Minibinder variants against bacterial hypoxanthine phosphoribosyltransferase

The target is a bacterial hypoxanthine phosphoribosyltransferase, an enzyme of purine salvage.

Target sequence: MEQHHISVMISEEEIEKRVCELAAQISSDFAGETVKLICILKGSAFFACELAKRITVPVMIDFMQVSSYGSGTVSSGTVQIKKDLDEPLKDENVIIVEDIIDSGNTLSRLVPMLQERGPKDLRICTLLSKPERREVEIDVAYNGFEIPDKFVVGYGLDYDQHYRNLPYVGVIESE

Starting binder, 80 residues in three helices: VSPTQRFNNYLREYQRYDAAVERRHGDGPPTPAEQAELARFRRRLRELFADILEAIDAELGGDDDDSMAQIVALLRQMRN

Folding the sequences together gives this model.
Amino acid sequence: MEQHHISVMISEEEIEKRVCELAAQISSDFAGETVKLICILKGSAFFACELAKRITVPVMIDFMQVSSYGSGTVSSGTVQIKKDLDEPLKDENVIIVEDIIDSGNTLSRLVPMLQERGPKDLRICTLLSKPERREVEIDVAYNGFEIPDKFVVGYGLDYDQHYRNLPYVGVIESE
Amino acid sequence: VSPTQRFNNYLREYQRYDAAVERRHGDGPPTPAEQAELARFRRRLRELFADILEAIDAELGGDDDDSMAQIVALLRQMRN
């Protein structure tokens, strides 16, 4: 049962069009300034690179890997930084780039931590959003697609280390 | 070499690619020379993207997820 049928939810063409729109909006919003993207590894590396190359103001990128404090425990979660940024954020126009936001719990904890580093501006960009899964309020300045509560893969999103490189967003069809 | 330095190389090459696309003349399909130039850019961009993923994978070493290394190998084997 290692083979899965995958149906296309968002095509490569649809993603490209939307990425261009988001990049244009970011470029307009930060005209005359520089933007720093914080790529939340691993899945958002694909989206972040496609986004960054289409932004027309000067763009920098840094990479961060975080994990949420374990699910299934009684303690309130904290964010563990597994790989931190290489450069400071002080006075930077920062955009956190995610592949998908569902509950919002990780970002709700990460944003205050990054704000303590003194950025001039801090915004969130995501390729996908599952608003039905949201457990906290999150202000997403740049939202690619709102999707239903389905298990998605591709464009950086994996299932059990598979499908991350699909050029589209797909749904795993189980039996 | 950090994922950020690898990304800077990728971005610089993409800007050259974008400029090459802007220089095309005429409404028809690309000429053979234009096709060859754009294909060289696309191959270089693919390799530079693989370099980014490789650098990311190296910095995240110690986990059991080898999907990035597999994707890097795939990208470097692609013909176009």

The site on the target has a nonpolar middle, made of L41, A45, F46, C49, I61 and F63. Around it lie the target's positively charged K42, K53 and K83 and a loop running from Q161 to P167.

All structures and binding effects described here are computed, and none has been measured. Each round mutates the incumbent, meaning the best design so far, and is judged against it.

1. The binder's T4, in helix 1, hydrogen-bonds to the backbone of target I61. Does the T4Y variant lose affinity for the target? Yes, predicted affinity falls steeply, and the starting design remains the incumbent. The variant cannot be placed reliably on the target. A tyrosine ring may be too bulky for a position so near the target's backbone.

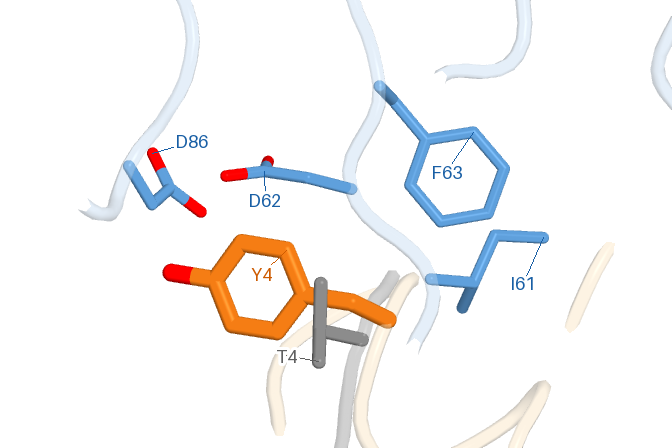
T4Y laid onto the starting pose, with the old side chain in gray, the new one in orange and target I61, D62, F63 and D86 in blue. Dashes in these pictures mark polar contacts in a single prediction; the text follows the consensus of the predictions, so the two can differ.

2. In helix 2, binder I56 rests against target L41 and F63. In the computational model, does I56V tighten or loosen the complex? It loosens the complex greatly, so I56 stays. No dependable binding arrangement emerges. Valine is just one carbon smaller, which suggests that this nonpolar patch needs the full reach of isoleucine.

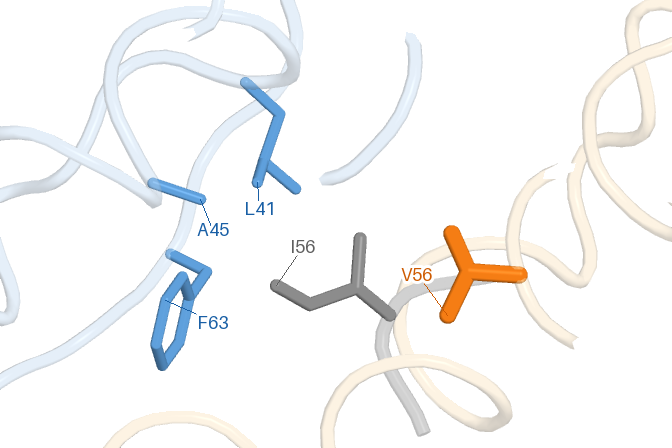
I56V overlaid on the starting pose beside target L41, A45 and F63.

3. Binder I71, in helix 3, lies against target F46, R164 and N165. What does I71R do to the interaction? It loosens the predicted interaction severely and is dropped. The binder's placement becomes uncertain, plausibly because arginine replaces a nonpolar contact with a positive charge next to the target's own R164.

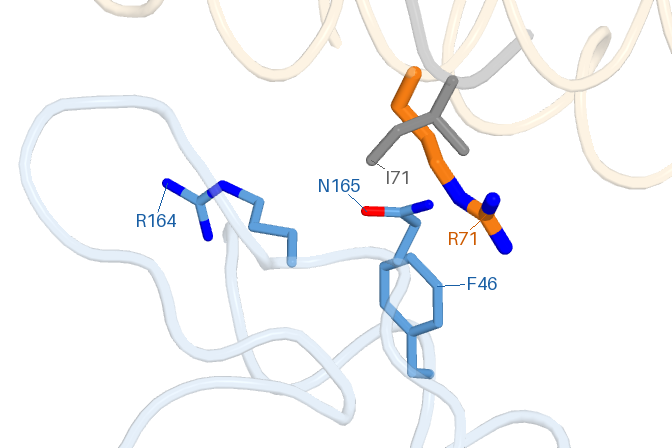
I71R with target F46, R164 and N165.

4. T4M replaces the helix 1 threonine that bonds to the backbone of target I61. What happens to binding in this variant? It is predicted to go far down, and T4 is retained. The model settles on no convincing complex. Methionine and tyrosine are both much larger than threonine, so crowding could explain both results, though loss of the short polar side chain may also matter.

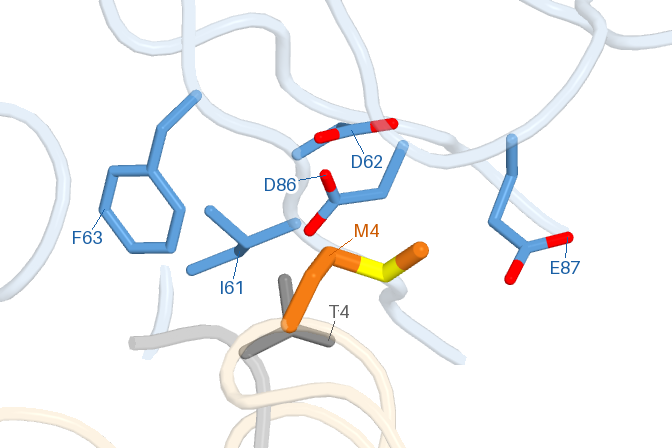
T4M with target I61, D62, F63, D86 and E87.

5. Binder S2 sits just ahead of helix 1 and has no lasting contact with the target. Is S2T beneficial, detrimental or neutral? Neutral, by prediction, so the incumbent stands. Threonine does not engage the target either, and a conservative swap here probably has little to disturb.

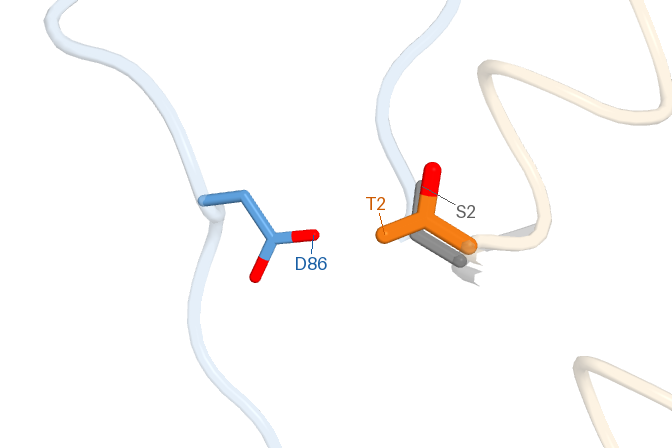
S2T with target D86.

6. In helix 1, binder P3 touches target F63, while binder F7 nestles among target C49, A52 and I61. Does the variant with P3I and F7Y lose affinity? Yes, much of the computed affinity is lost, and neither mutation is kept. Its contacts are too uncertain to read. The added hydroxyl may be costly in nonpolar surroundings, or replacing proline may alter the start of the helix; this round cannot separate the two.

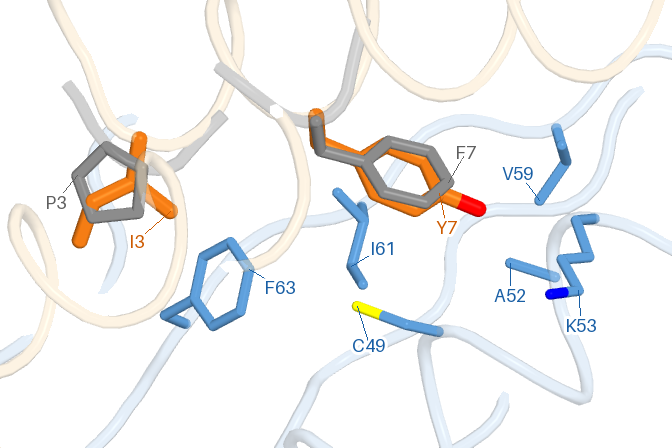
F7Y and P3I laid onto the starting pose, with target C49, A52, K53, V59, I61 and F63.

7. Binder Y10, in helix 1, lies along target K53 and hydrogen-bonds to it. Does Y10H tighten or loosen the modelled complex? It tightens the complex, and this variant becomes the incumbent. H10 makes no steady target contact, but the binder shifts. Its N8 now meets target M60 and bonds to the backbone of I61, and its L11 reaches target A52. Meanwhile, binder P3, T4 and F7 give up their contacts with target F63, I61 and C49, respectively. The smaller ring may help indirectly, by letting helix 1 settle differently.

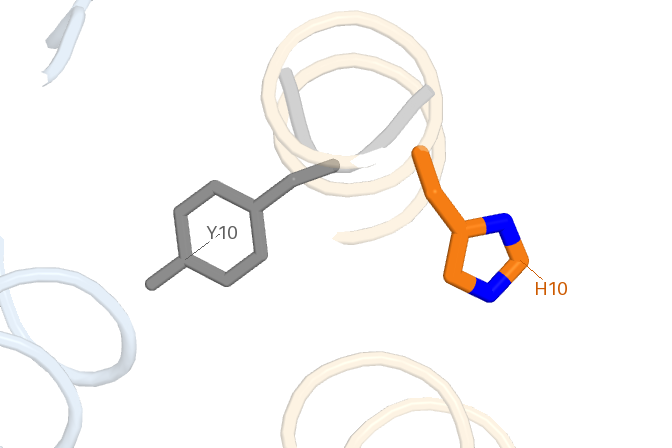
Y10H with the earlier binder laid onto the new pose and no target residue near enough to draw.

8. Binder Y14, in helix 1, grazes target K53, and binder I52, in helix 2, leans on target F63. What do Y14D and I52F together do to the interaction? They loosen it sharply in the model, and both are discarded. No trustworthy placement is found. Phenylalanine could crowd target F63, while aspartate removes an aromatic surface and suits helices poorly. Either or both could be responsible.

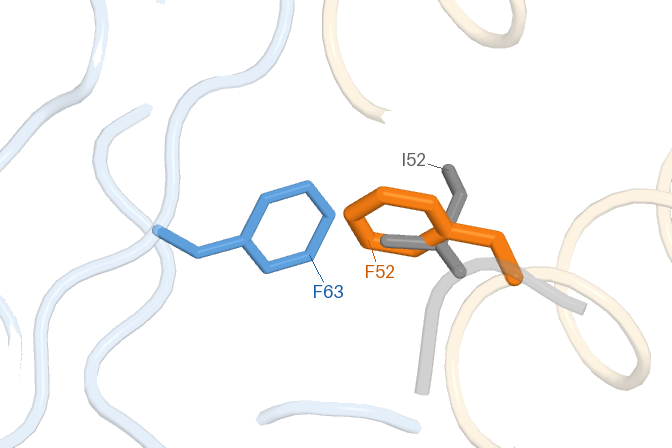
I52F with target F63.

9. Binder I52 contacts target F63, and binder Q70, in helix 3, bonds to the backbone of target Q161, Y163 and R164. What happens to binding with I52A and Q70D? It is expected to stay put, and the incumbent is unchanged. A52 still meets target F63, whereas D70 only brushes the target loop. Binder T4 and L53 gain contact with target F63, and the backbone of binder D66 bonds to target K42, which loses its salt bridges to binder D63 and D65. These gains and losses may roughly cancel.

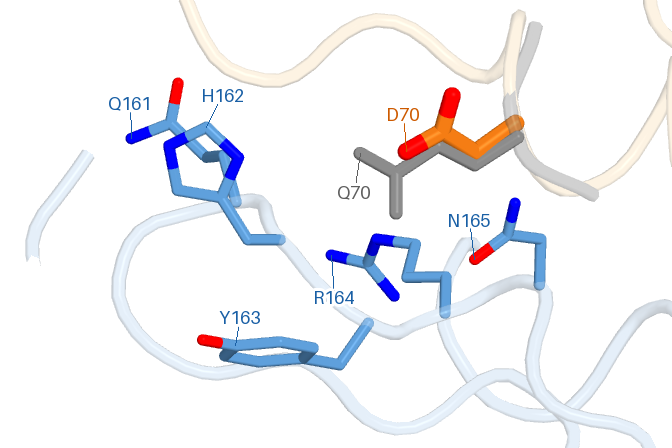
Q70D with target Q161, H162, Y163, R164 and N165.

10. Binder L53, in helix 2, sits against target A45. The binder's last residue, N80, hydrogen-bonds to target E16 and, through its backbone, to target K53. Is the pair L53K and N80A beneficial, detrimental or neutral? Strongly detrimental to predicted binding, so neither is carried forward. The variant has no well-defined position on the target. A charge in the nonpolar middle is a plausible cause, but losing the asparagine side chain may contribute.

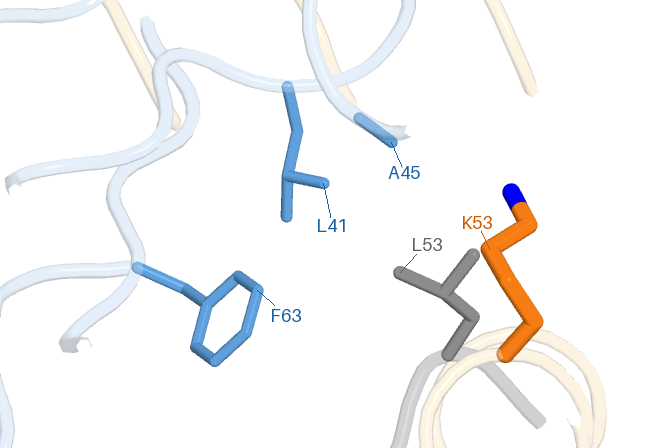
L53K overlaid on the incumbent's pose, with target L41, A45 and F63.

11. In the incumbent, binder I56 fits against target L41, F63 and K83. Does the I56Q variant lose affinity? Yes, the predicted loss is large, and isoleucine stays. Glutamine still reaches target L41 and K83 but no longer meets F63. Taken with I56V, this suggests that the position needs both sufficient size and nonpolar character.

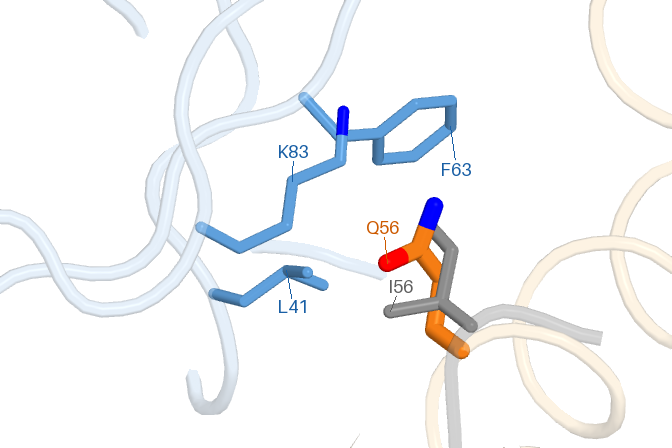
I56Q with target L41, F63 and K83.

12. In helix 1, binder Y14 lightly touches target K53, and binder Q15 bonds to the backbone of target I55 and V57. Do Y14E and Q15W tighten or loosen the modelled complex? They loosen it greatly and are set aside. E14 has no steady target contact. W15 bonds to the backbone of target T56 and V57 and covers both along with P58, while binder L53 gains target F63. These added contacts do not explain the loss. Both variants with an acid replacing binder Y14 fare badly, hinting that the tyrosine matters, but each carries a second mutation.

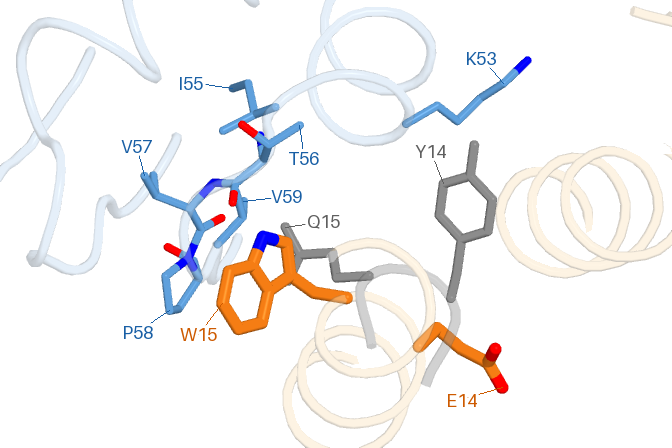
Q15W and Y14E with target K53, I55, T56, V57, P58 and V59.

13. Binder R12, in helix 1, only skims target M60, and binder R42, in helix 2, just reaches target K53. What do R12T and R42Y do to the interaction? They weaken the computed interaction by a wide margin, so both arginines remain. T12 has no lasting target contact, while Y42 lies against target K53. These small changes offer no clear explanation; the arginines might instead support the binder's own structure.

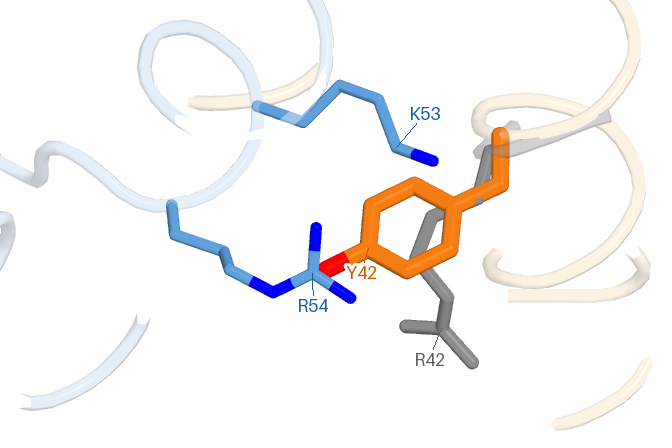
R42Y with target K53 and R54.

14. Binder E22, in helix 1, has no regular partner on the target, and binder R46, in helix 2, sits near the likewise positive target K53. What happens to binding with E22R and R46N? It is predicted to go up, and both mutations join Y10H in the incumbent. R22 grazes target T56, and N46 hydrogen-bonds to target K53. Trading repulsion for a hydrogen bond is a likely reason, although neither mutation is tested alone.

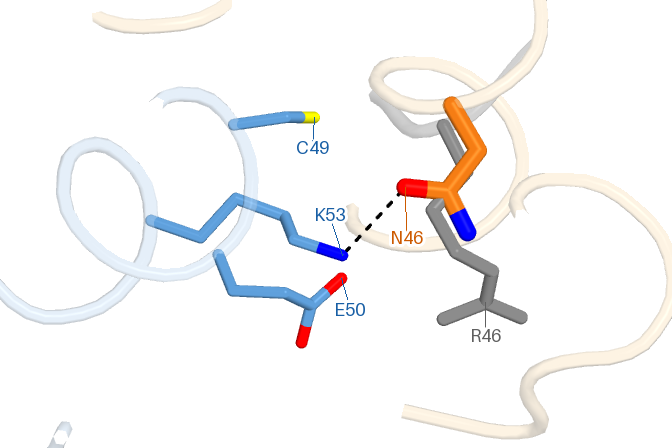
R46N with target C49, E50 and K53.

15. Binder L53 still rests on target A45. Is L53V beneficial, detrimental or neutral? Neutral in the model, so leucine is kept. V53 makes only glancing contact with target L41 and F63. Binder F49, L74 and M78 pick up target A48, R164 and E50, respectively, while binder S67 and Q70 lose some of their hold on the target loop. The position seems to tolerate a smaller side chain that remains nonpolar.

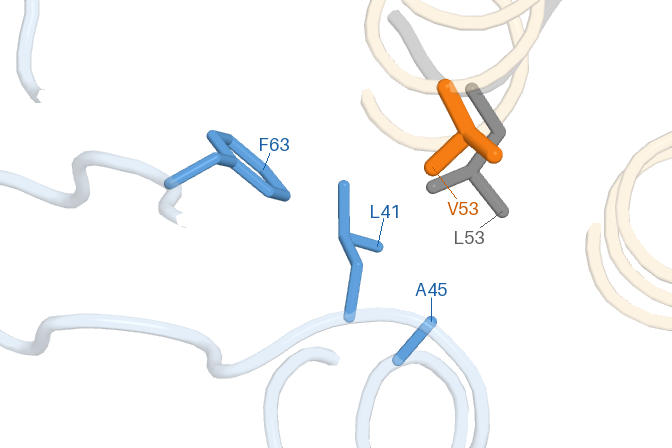
L53V with target L41, A45 and F63.

16. Binder I52 touches target F63, while binder S67, in helix 3, lies against target K42 and R164 and hydrogen-bonds to Q161 and R164. Does the variant with I52T and S67Q lose affinity? No, predicted affinity is about the same, and the incumbent stays. T52 keeps the contact with target F63, and Q67 meets the same target residues as serine, though without the bond to Q161. Binder L53 gains target F63, and binder M78 leaves target E12. The main local contacts survive, which probably explains the tolerance.

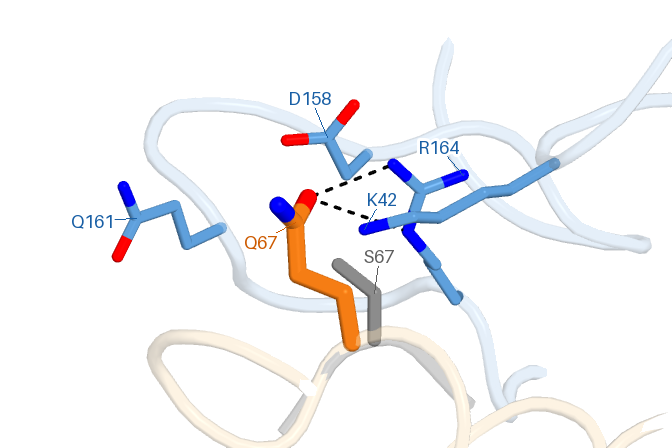
S67Q with target K42, D158, Q161 and R164.

The best design overall is the round 14 variant, which carries Y10H, E22R and R46N. It ranks far above the start in predicted binding, and its interface is modelled with confidence.

Final sequence: VSPTQRFNNHLREYQRYDAAVRRRHGDGPPTPAEQAELARFRRRLNELFADILEAIDAELGGDDDDSMAQIVALLRQMRN

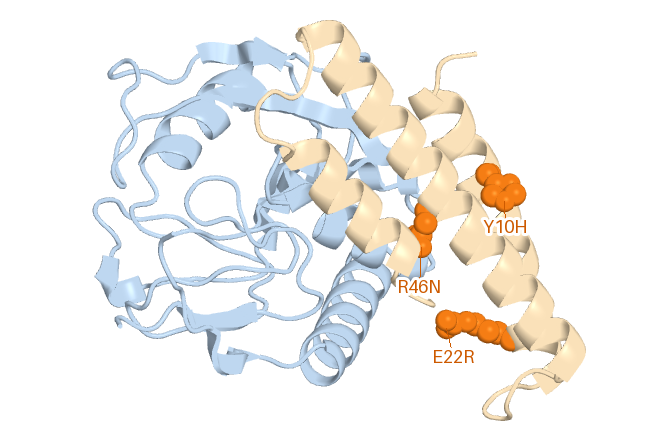
The whole final complex, with the target in pale blue, the binder in pale orange and the side chains changed by Y10H, E22R and R46N as orange spheres.

What does this target want from a binder? The predictions favor nonpolar side chains over the middle of the site. Binder F7, F49, I52, L53 and I56 cover the surface formed by target L41, A45, C49, I61 and F63, while binder M68, I71, L74 and L75 extend that cover toward target K42 and F46. Binder position 56 does best with isoleucine. Position 53 accepts valine, and position 52 accepts alanine or threonine in the pairs tried.

At the rim, the predictions favor polar partners. Binder N8, Q15 and Q70 bond to the target's backbone, binder S67 bonds to target Q161 and R164, and binder D65 pairs with target K42, although the contacts of positions 65, 67 and 70 appear adaptable. Near target K53, the favored design has histidine at binder position 10 and a neutral hydrogen-bonding asparagine at 46, the latter tested only alongside R22.

The predictions argue against large residues at binder position 4 in the starting pose, a shorter or polar residue at 56, and arginine at 71. With less certainty about which mutation is to blame, they also disfavor P3I with F7Y, L53K with N80A, R12T with R42Y, and both pairs that put an acid at position 14.